Substitutions in a minibinder for a Deinococcus GAF domain

The target is a GAF domain-containing protein from Deinococcus: MSTAPRPENEYARLMALAQYGILDTVPEESFDRLVRLASHVLQTPAAYLNFVDGHRQWSKAAAGASPVETPLSESMCAWTITQDTPMVVEDTQQDPRFCDYPMVTGQPHIRMYAGAPLITPSGHRIGTLCVTDTQVHPLSDTDLQTLQDLAALVVTEA

The starting design was a 93-residue minibinder: GIYVDSEDNKFVVKLKTKKELRSKAKTLASALLYAKGYELDDGKAFSKDGNYSYPKDKDDGVNFYLKYKSEESKKKAKENAEELKEFLKKHLQ

In silico complex, binder last:
């Protein structure tokens, strides 16, 4: 199994995340609404708003699934925050990074992932807005731009 | 309240704090210890000279564990534990 590398400037990234005070907070409708919209517009059965902490990925909101907490060694979102643009995995079973991840080999048997980084005004990637499917699910460039725009709205709301 | 305690092969930074600040404290600790060369993974942080265990919630706060294996790494772990204490005092207010 491949573990995501730490993003450049991880100290500053974690300091930025800490200042939001978002981890382990109760569900809020403003975030639930944005995650539901991502699921509906991209026509995926599941969507998540995840924050990437120093030891774990933690879900603030989820649609079509329950919020989850995931070790970073099993986190696709930990890979997404290494870049400024959406990360698309068209088929997890064909991706050598992810084909052995528990959520791929077992429940819920994720086959498709697309995640957009949550980029703070200072440029730190503190989490993701992502969508998943248990089937291969192509996304257009317009779909990816929509996901990225929704991620920007999440940061404004946070 | 925050203080450093010594146990067999580790230093323990004991932070007394309210529930809603515990996650922030854990993220701040991860930031500092990553900068000190600890590796942050699924329940352990390692350095060449010692370990950082994932922080444990307690009834009234959070404990941070900095392990060591040698006299050289003991000195470094103590320095890092004291620095973590001061860092949390500064940033968790």
């Amino acid at each position: 199994m491949s573990t995501a590398p730490r993003p450049e400037n991880e100290y500053a990234r974690l300091m930025a995340l800490a200042q939001y005070g978002i981890l382990d907070t109760v569900p809020e409708e403003s975030f639930d609404r944005l995650v539901r919209l991502a699921s509906h517009v991209l026509q995926t059965p599941a969507a998540y708003l995840n924050f990437v902490d120093g030891h774990r990925q933690w879900s603030k909101a989820a649609a079509g699934a329950s919020p989850v907490e995931t070790p970073l060694s099993e986190s696709m979102c930990a890979w997404t925050i290494t870049q400024d643009t959406p990360m698309v995995v068209e088929d997890t079973q064909q991706d050598p990074r992810f084909c052995d991840y528990p959520m791929v080999t077992g429940q819920p048997h994720i086959r498709m992932y697309a995640g957009a980084p949550l980029i703070t005004p200072s440029g730190h990637r503190i989490g993701t807005l992502c969508v998943t499917d248990t089937q291969v699910h192509p996304l257009s460039d317009t779909d990816l731009q929509t996901l990225q725009d929704l991620a920007a709205l999440v940061v404004t709301e946070a | 309240g925050i203080y450093v305690d010594s146990e067999d092969n580790k230093f323990v930074v004991k932070l007394k704090t309210k529930k809603e600040l515990r996650s922030k404290a854990k993220t701040l600790a991860s930031a500092l210890l990553y900068a000190k060369g600890y590796e942050l993974d699924d329940g352990k942080a390692f350095s060449k000279d010692g370990n950082y265990s994932y922080p444990k919630d307690k009834d009234d706060g959070v404990n941070f564990y900095l392990k060591y294996k040698s006299e050289e790494s003991k000195k470094k772990a103590k320095e890092n534990a004291e620095e973590l204490k001061e860092f949390l005092k500064k940033h968790l207010q």

Every structure and effect described here comes from a computer prediction, not a measurement.

The first mutant was S30A, in the binder's first helix, where the serine hydrogen bonded to the target's H55. Our model estimated that it greatly diminished binding. The alanine only grazed the target's L14, and the binder's L40 also lost contact with H55. Removing the hydroxyl probably loosened the hold on that target loop.

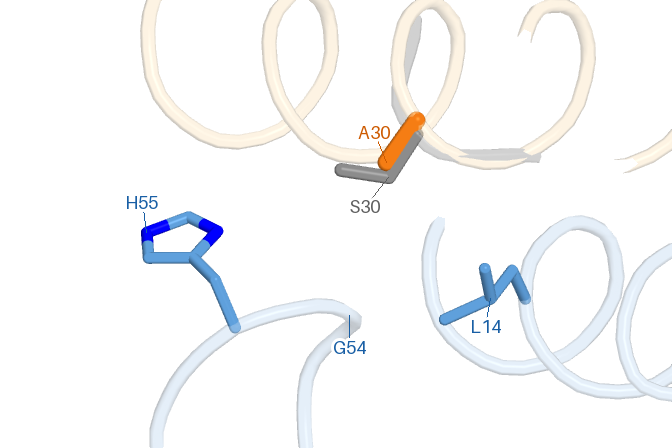
S30A beside the target's L14, G54 and H55, with the old side chain in gray, the new one in orange and target residues in blue. Each close-up shows one of several predicted models, with close polar atoms joined by dashes; some don't hold up in repeat predictions, and the text doesn't count them.

S30E/A31M changed the same serine along with its neighbor, which nestled against the target's Y11, L14 and M15. The predicted effect on binding was a large reduction. The mutant could not be placed reliably on the target. Both new side chains are much longer and may have crowded the interface, though either could have been responsible.

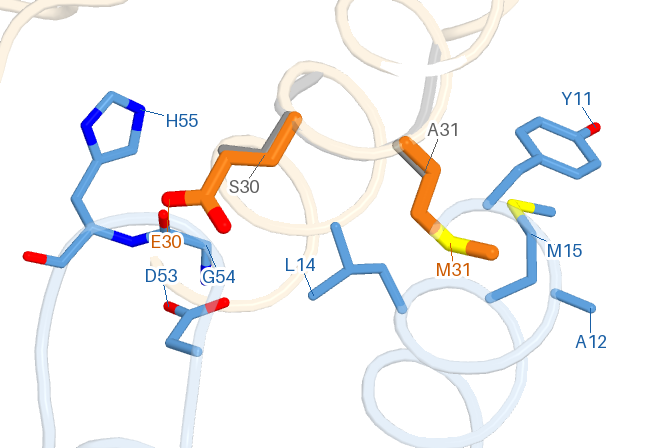
S30E/A31M laid onto the parent's pose, near the target's Y11, L14, M15, D53 and H55.

A31D/D42L paired another change at that alanine with one in a binder loop, where D42 brushed the target's H55 and P71. In this model, the pair appeared to leave the binder far worse at binding, with no dependable docked position. Burying a charge among nonpolar side chains is costly, which makes D31 the likelier cause, but D42L was not tested separately.

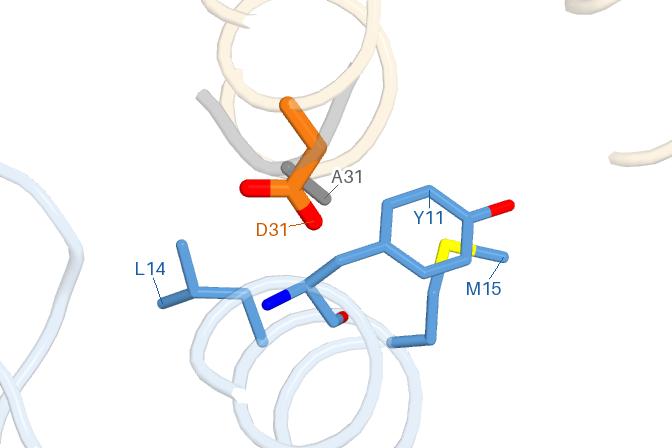
A31D laid onto the parent's pose, with the target's Y11, L14 and M15.

Y3S replaced a tyrosine in the binder's first strand that had no lasting contact with the target. The model estimated that it boosted binding, and this mutant became the parent sequence. The serine stayed clear of the target too, so the contacts do not explain the gain.

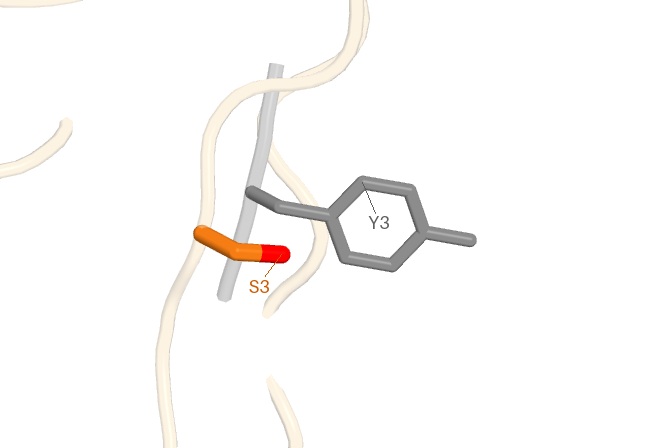
Y3S, with no target residue close enough to draw.

Y54F/H91N altered a strand residue that did not engage the target and a histidine in the binder's second helix that rested on the target's M15. The predicted effect was roughly neutral, and the parent sequence was kept. F54 made no regular contact, while N91 only skimmed M15. A histidine ring did not seem essential there.

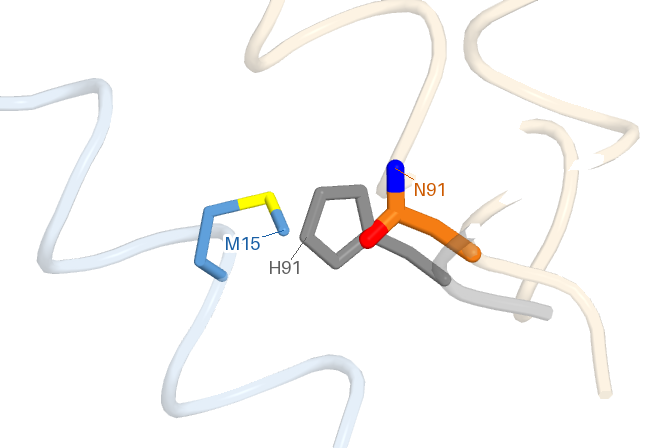
H91N next to the target's M15.

K74E/E82K reversed two charges in the second helix, neither in steady contact with the target. The modelled mutant appeared worse at binding. The new residues also stayed off the target, though the binder's Y34 lost a contact with the target's G54. The contacts offer no clear cause.

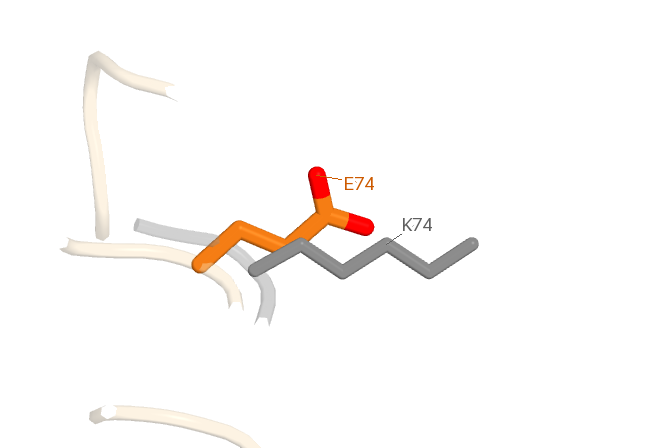
K74E, with no target residue within drawing range.

A31K put a lysine in place of the alanine facing the target's Y11, L14 and M15. Our model estimated that it sharply diminished binding, and it could not settle on a bound arrangement. This time the substitution stood alone. Methionine, aspartate and lysine differ in charge but are all larger than alanine, so limited room is an explanation that fits all three mutants.

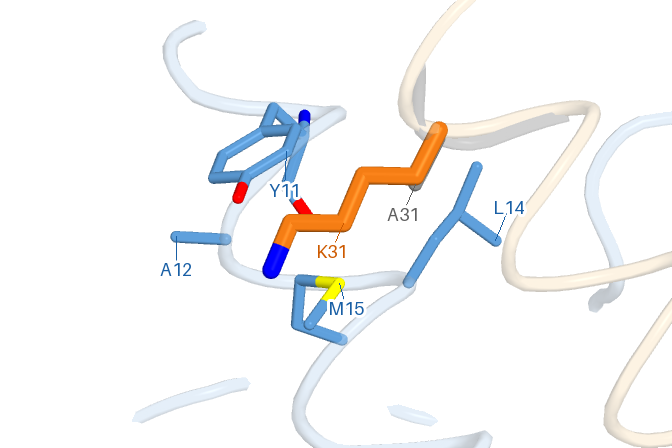
A31K laid onto the parent's pose, among the target's Y11, A12, L14 and M15.

F87H/H91N changed two residues a turn apart in the second helix. F87 lay against the target's Y11 and M15, and H91 against M15. The predicted effect was an improvement, and both substitutions joined Y3S in the parent sequence. H87 and N91 kept those same partners, while the binder's Y34 lost its contact with the target's G54. Histidine retains a flat ring but is more polar, which might suit a partly exposed site. The earlier neutral result with H91N hints that F87H mattered, but neither substitution was tried alone.

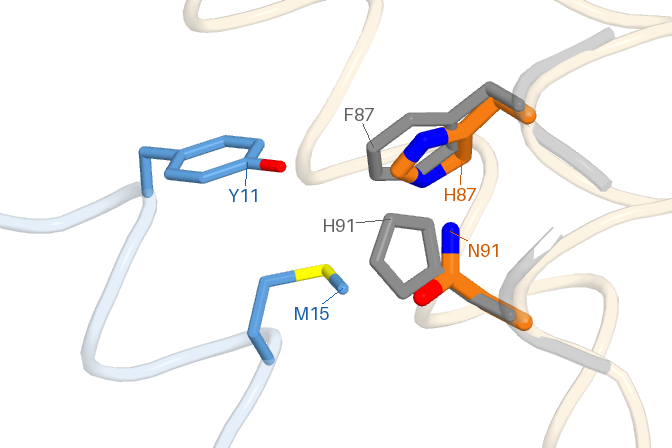
F87H/H91N with the target's Y11 and M15.

Y54F/N80V changed a strand residue and a second-helix residue, neither of which consistently touched the target. The modelled binder appeared about as good at binding as before, and the pair was not kept. F54 now leaned on the target's H55, while V80 remained out of contact. The binder's D41 gained hydrogen bonds to the target's S73 and L72 backbone, and its D42 formed a backbone-to-backbone bond with H55. These additions may have been too exposed to water to offer a net benefit.

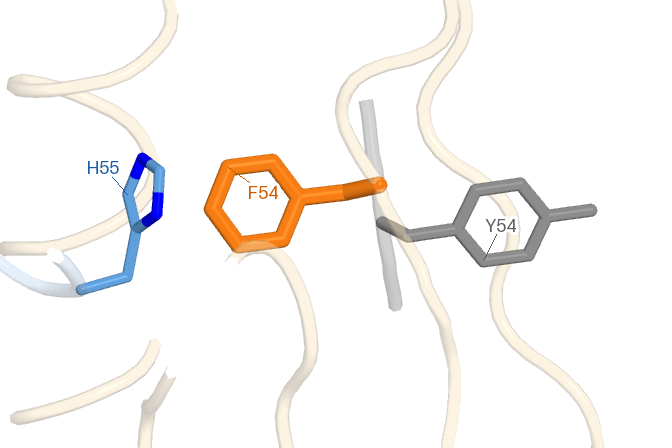
Y54F beside the target's H55.

S23F replaced a first-helix serine that sat against the target's L23 and D24 and hydrogen bonded to D24. The model estimated that it greatly diminished binding, leaving the docking uncertain. Phenylalanine cannot supply that hydrogen bond, and its ring is probably too bulky so close to the target loop.

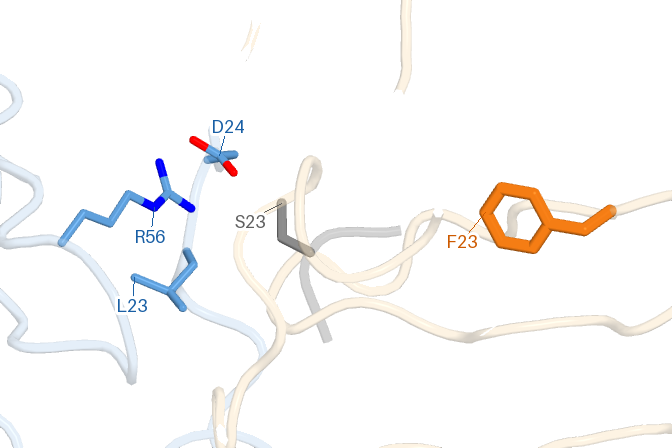
S23F laid onto the parent's pose, near the target's L23, D24 and R56.

N91I changed the asparagine resting on the target's M15. The predicted effect on binding was a large reduction. Isoleucine still touched M15, so the contacts do not account for the loss. Its branched, nonpolar shape may suit this spot less well than the flat, polar groups of asparagine and histidine.

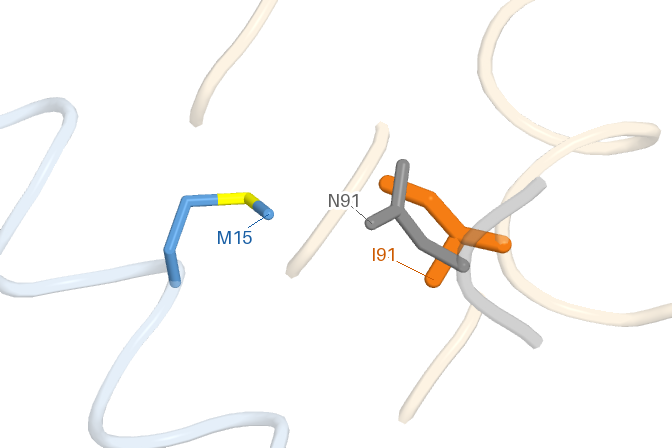
N91I against the target's M15.

N51D/H87F changed a strand residue with no regular target contact and restored phenylalanine where H87 met the target's Y11 and M15. In this model, the binder appeared worse at binding. D51 stayed off the target and F87 kept both partners, but the binder's N91 lost touch with M15. This fits a preference for histidine alongside N91, although N51D could also have contributed.

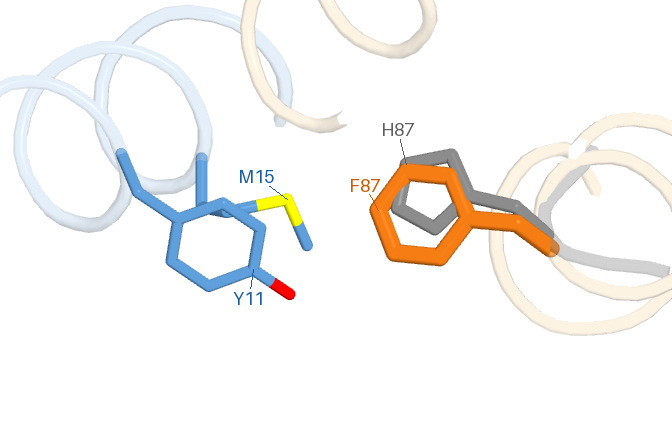
H87F with the target's Y11 and M15.

S23R/N91Q lengthened both the serine bonded to the target's D24 and the asparagine on its M15. Our model estimated that the pair sharply diminished binding, and it found no trustworthy placement. Arginine can pair with aspartate in principle, but like phenylalanine it may simply be too large for position 23. The share due to N91Q is unknown.

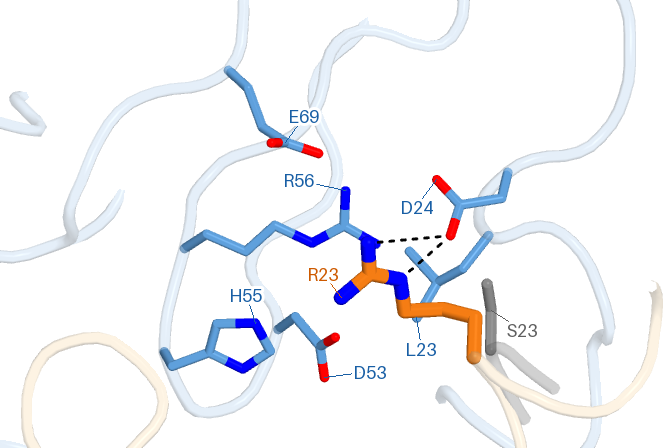
S23R near the target's L23, D24, D53, H55, R56 and E69.

A35V/G43Y enlarged a first-helix alanine that touched the target's Y11 and a loop glycine that just reached its H55. The predicted effect was a reduction in binding. V35 still met Y11, and Y43 lay against the target's R56. Valine is less comfortable in a helix than alanine, and replacing glycine can strain a loop, so either might have outweighed the new contact.

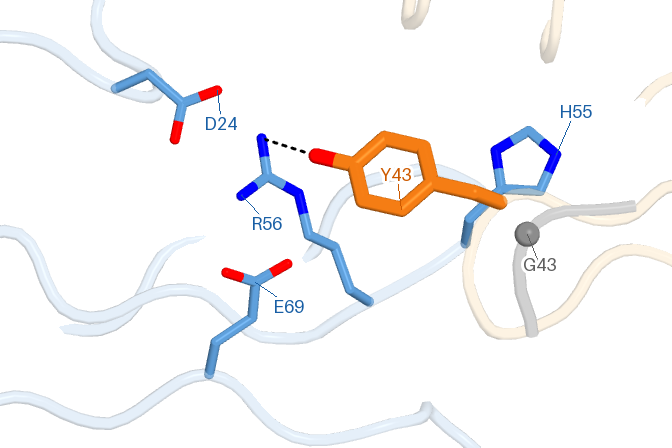
G43Y near the target's D24, H55, R56 and E69.

K69P/N80V changed a binder loop lysine and the second-helix asparagine, both without steady target contacts. The modelled mutant appeared better at binding and became the parent sequence. Neither new residue engaged the target, so any benefit was presumably indirect. Proline may have stiffened the loop, and N80V had earlier been part of a neutral pair, but no mutant isolated either effect.

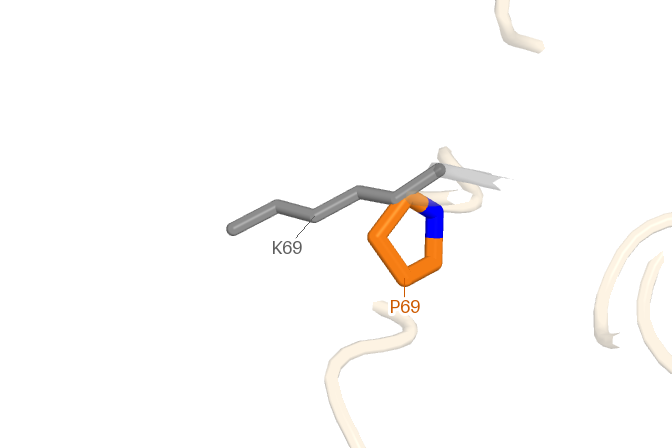
K69P, with no target residue near enough to show.

That mutant was the best overall. It carried Y3S/K69P/N80V/F87H/H91N, had a confidently modelled interface and was predicted to bind far better than the starting design.

Its sequence was: GISVDSEDNKFVVKLKTKKELRSKAKTLASALLYAKGYELDDGKAFSKDGNYSYPKDKDDGVNFYLKYPSEESKKKAKEVAEELKEHLKKNLQ

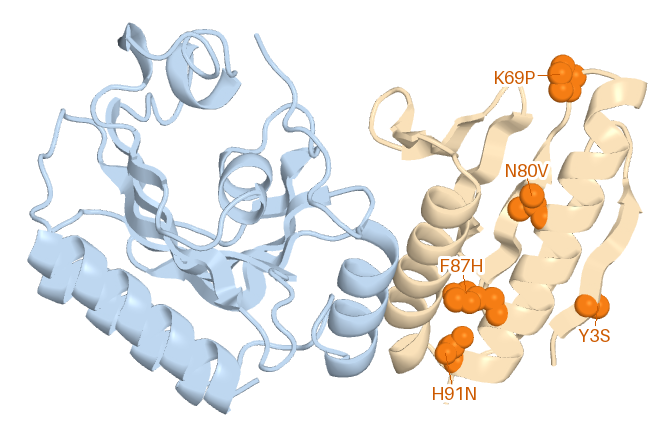
The final complex, with the target in pale blue, the binder in pale orange and side chains that differ from the start as orange spheres.

For this target, the predictions favor a binder helix lying close against the target's helix from E10 to A18. The binder's K24, T27, L28, A31, Y34 and A35 covered that surface, with T27 also hydrogen bonding to the target's D53 and Y34 reaching its R6. Nearby, the binder's L40 rested on the target's H55 and L72. Of these binder positions, only 31 and 35 were varied, and alanine was favored at both, most clearly at 31.

Small hydroxyl side chains look best at binder positions 23, facing the target's D24, and 30, although the bond from S30 to the target's H55 was not among the final model's contacts. Over the target's Y11 and M15, the predictions favor the polar pair H87 and N91. They argue against bulk at binder positions 23 and 31, loss of the serine at 30 and isoleucine at 91. They also suggest exploring positions away from the interface, since some predicted gains came from residues with no steady target contact.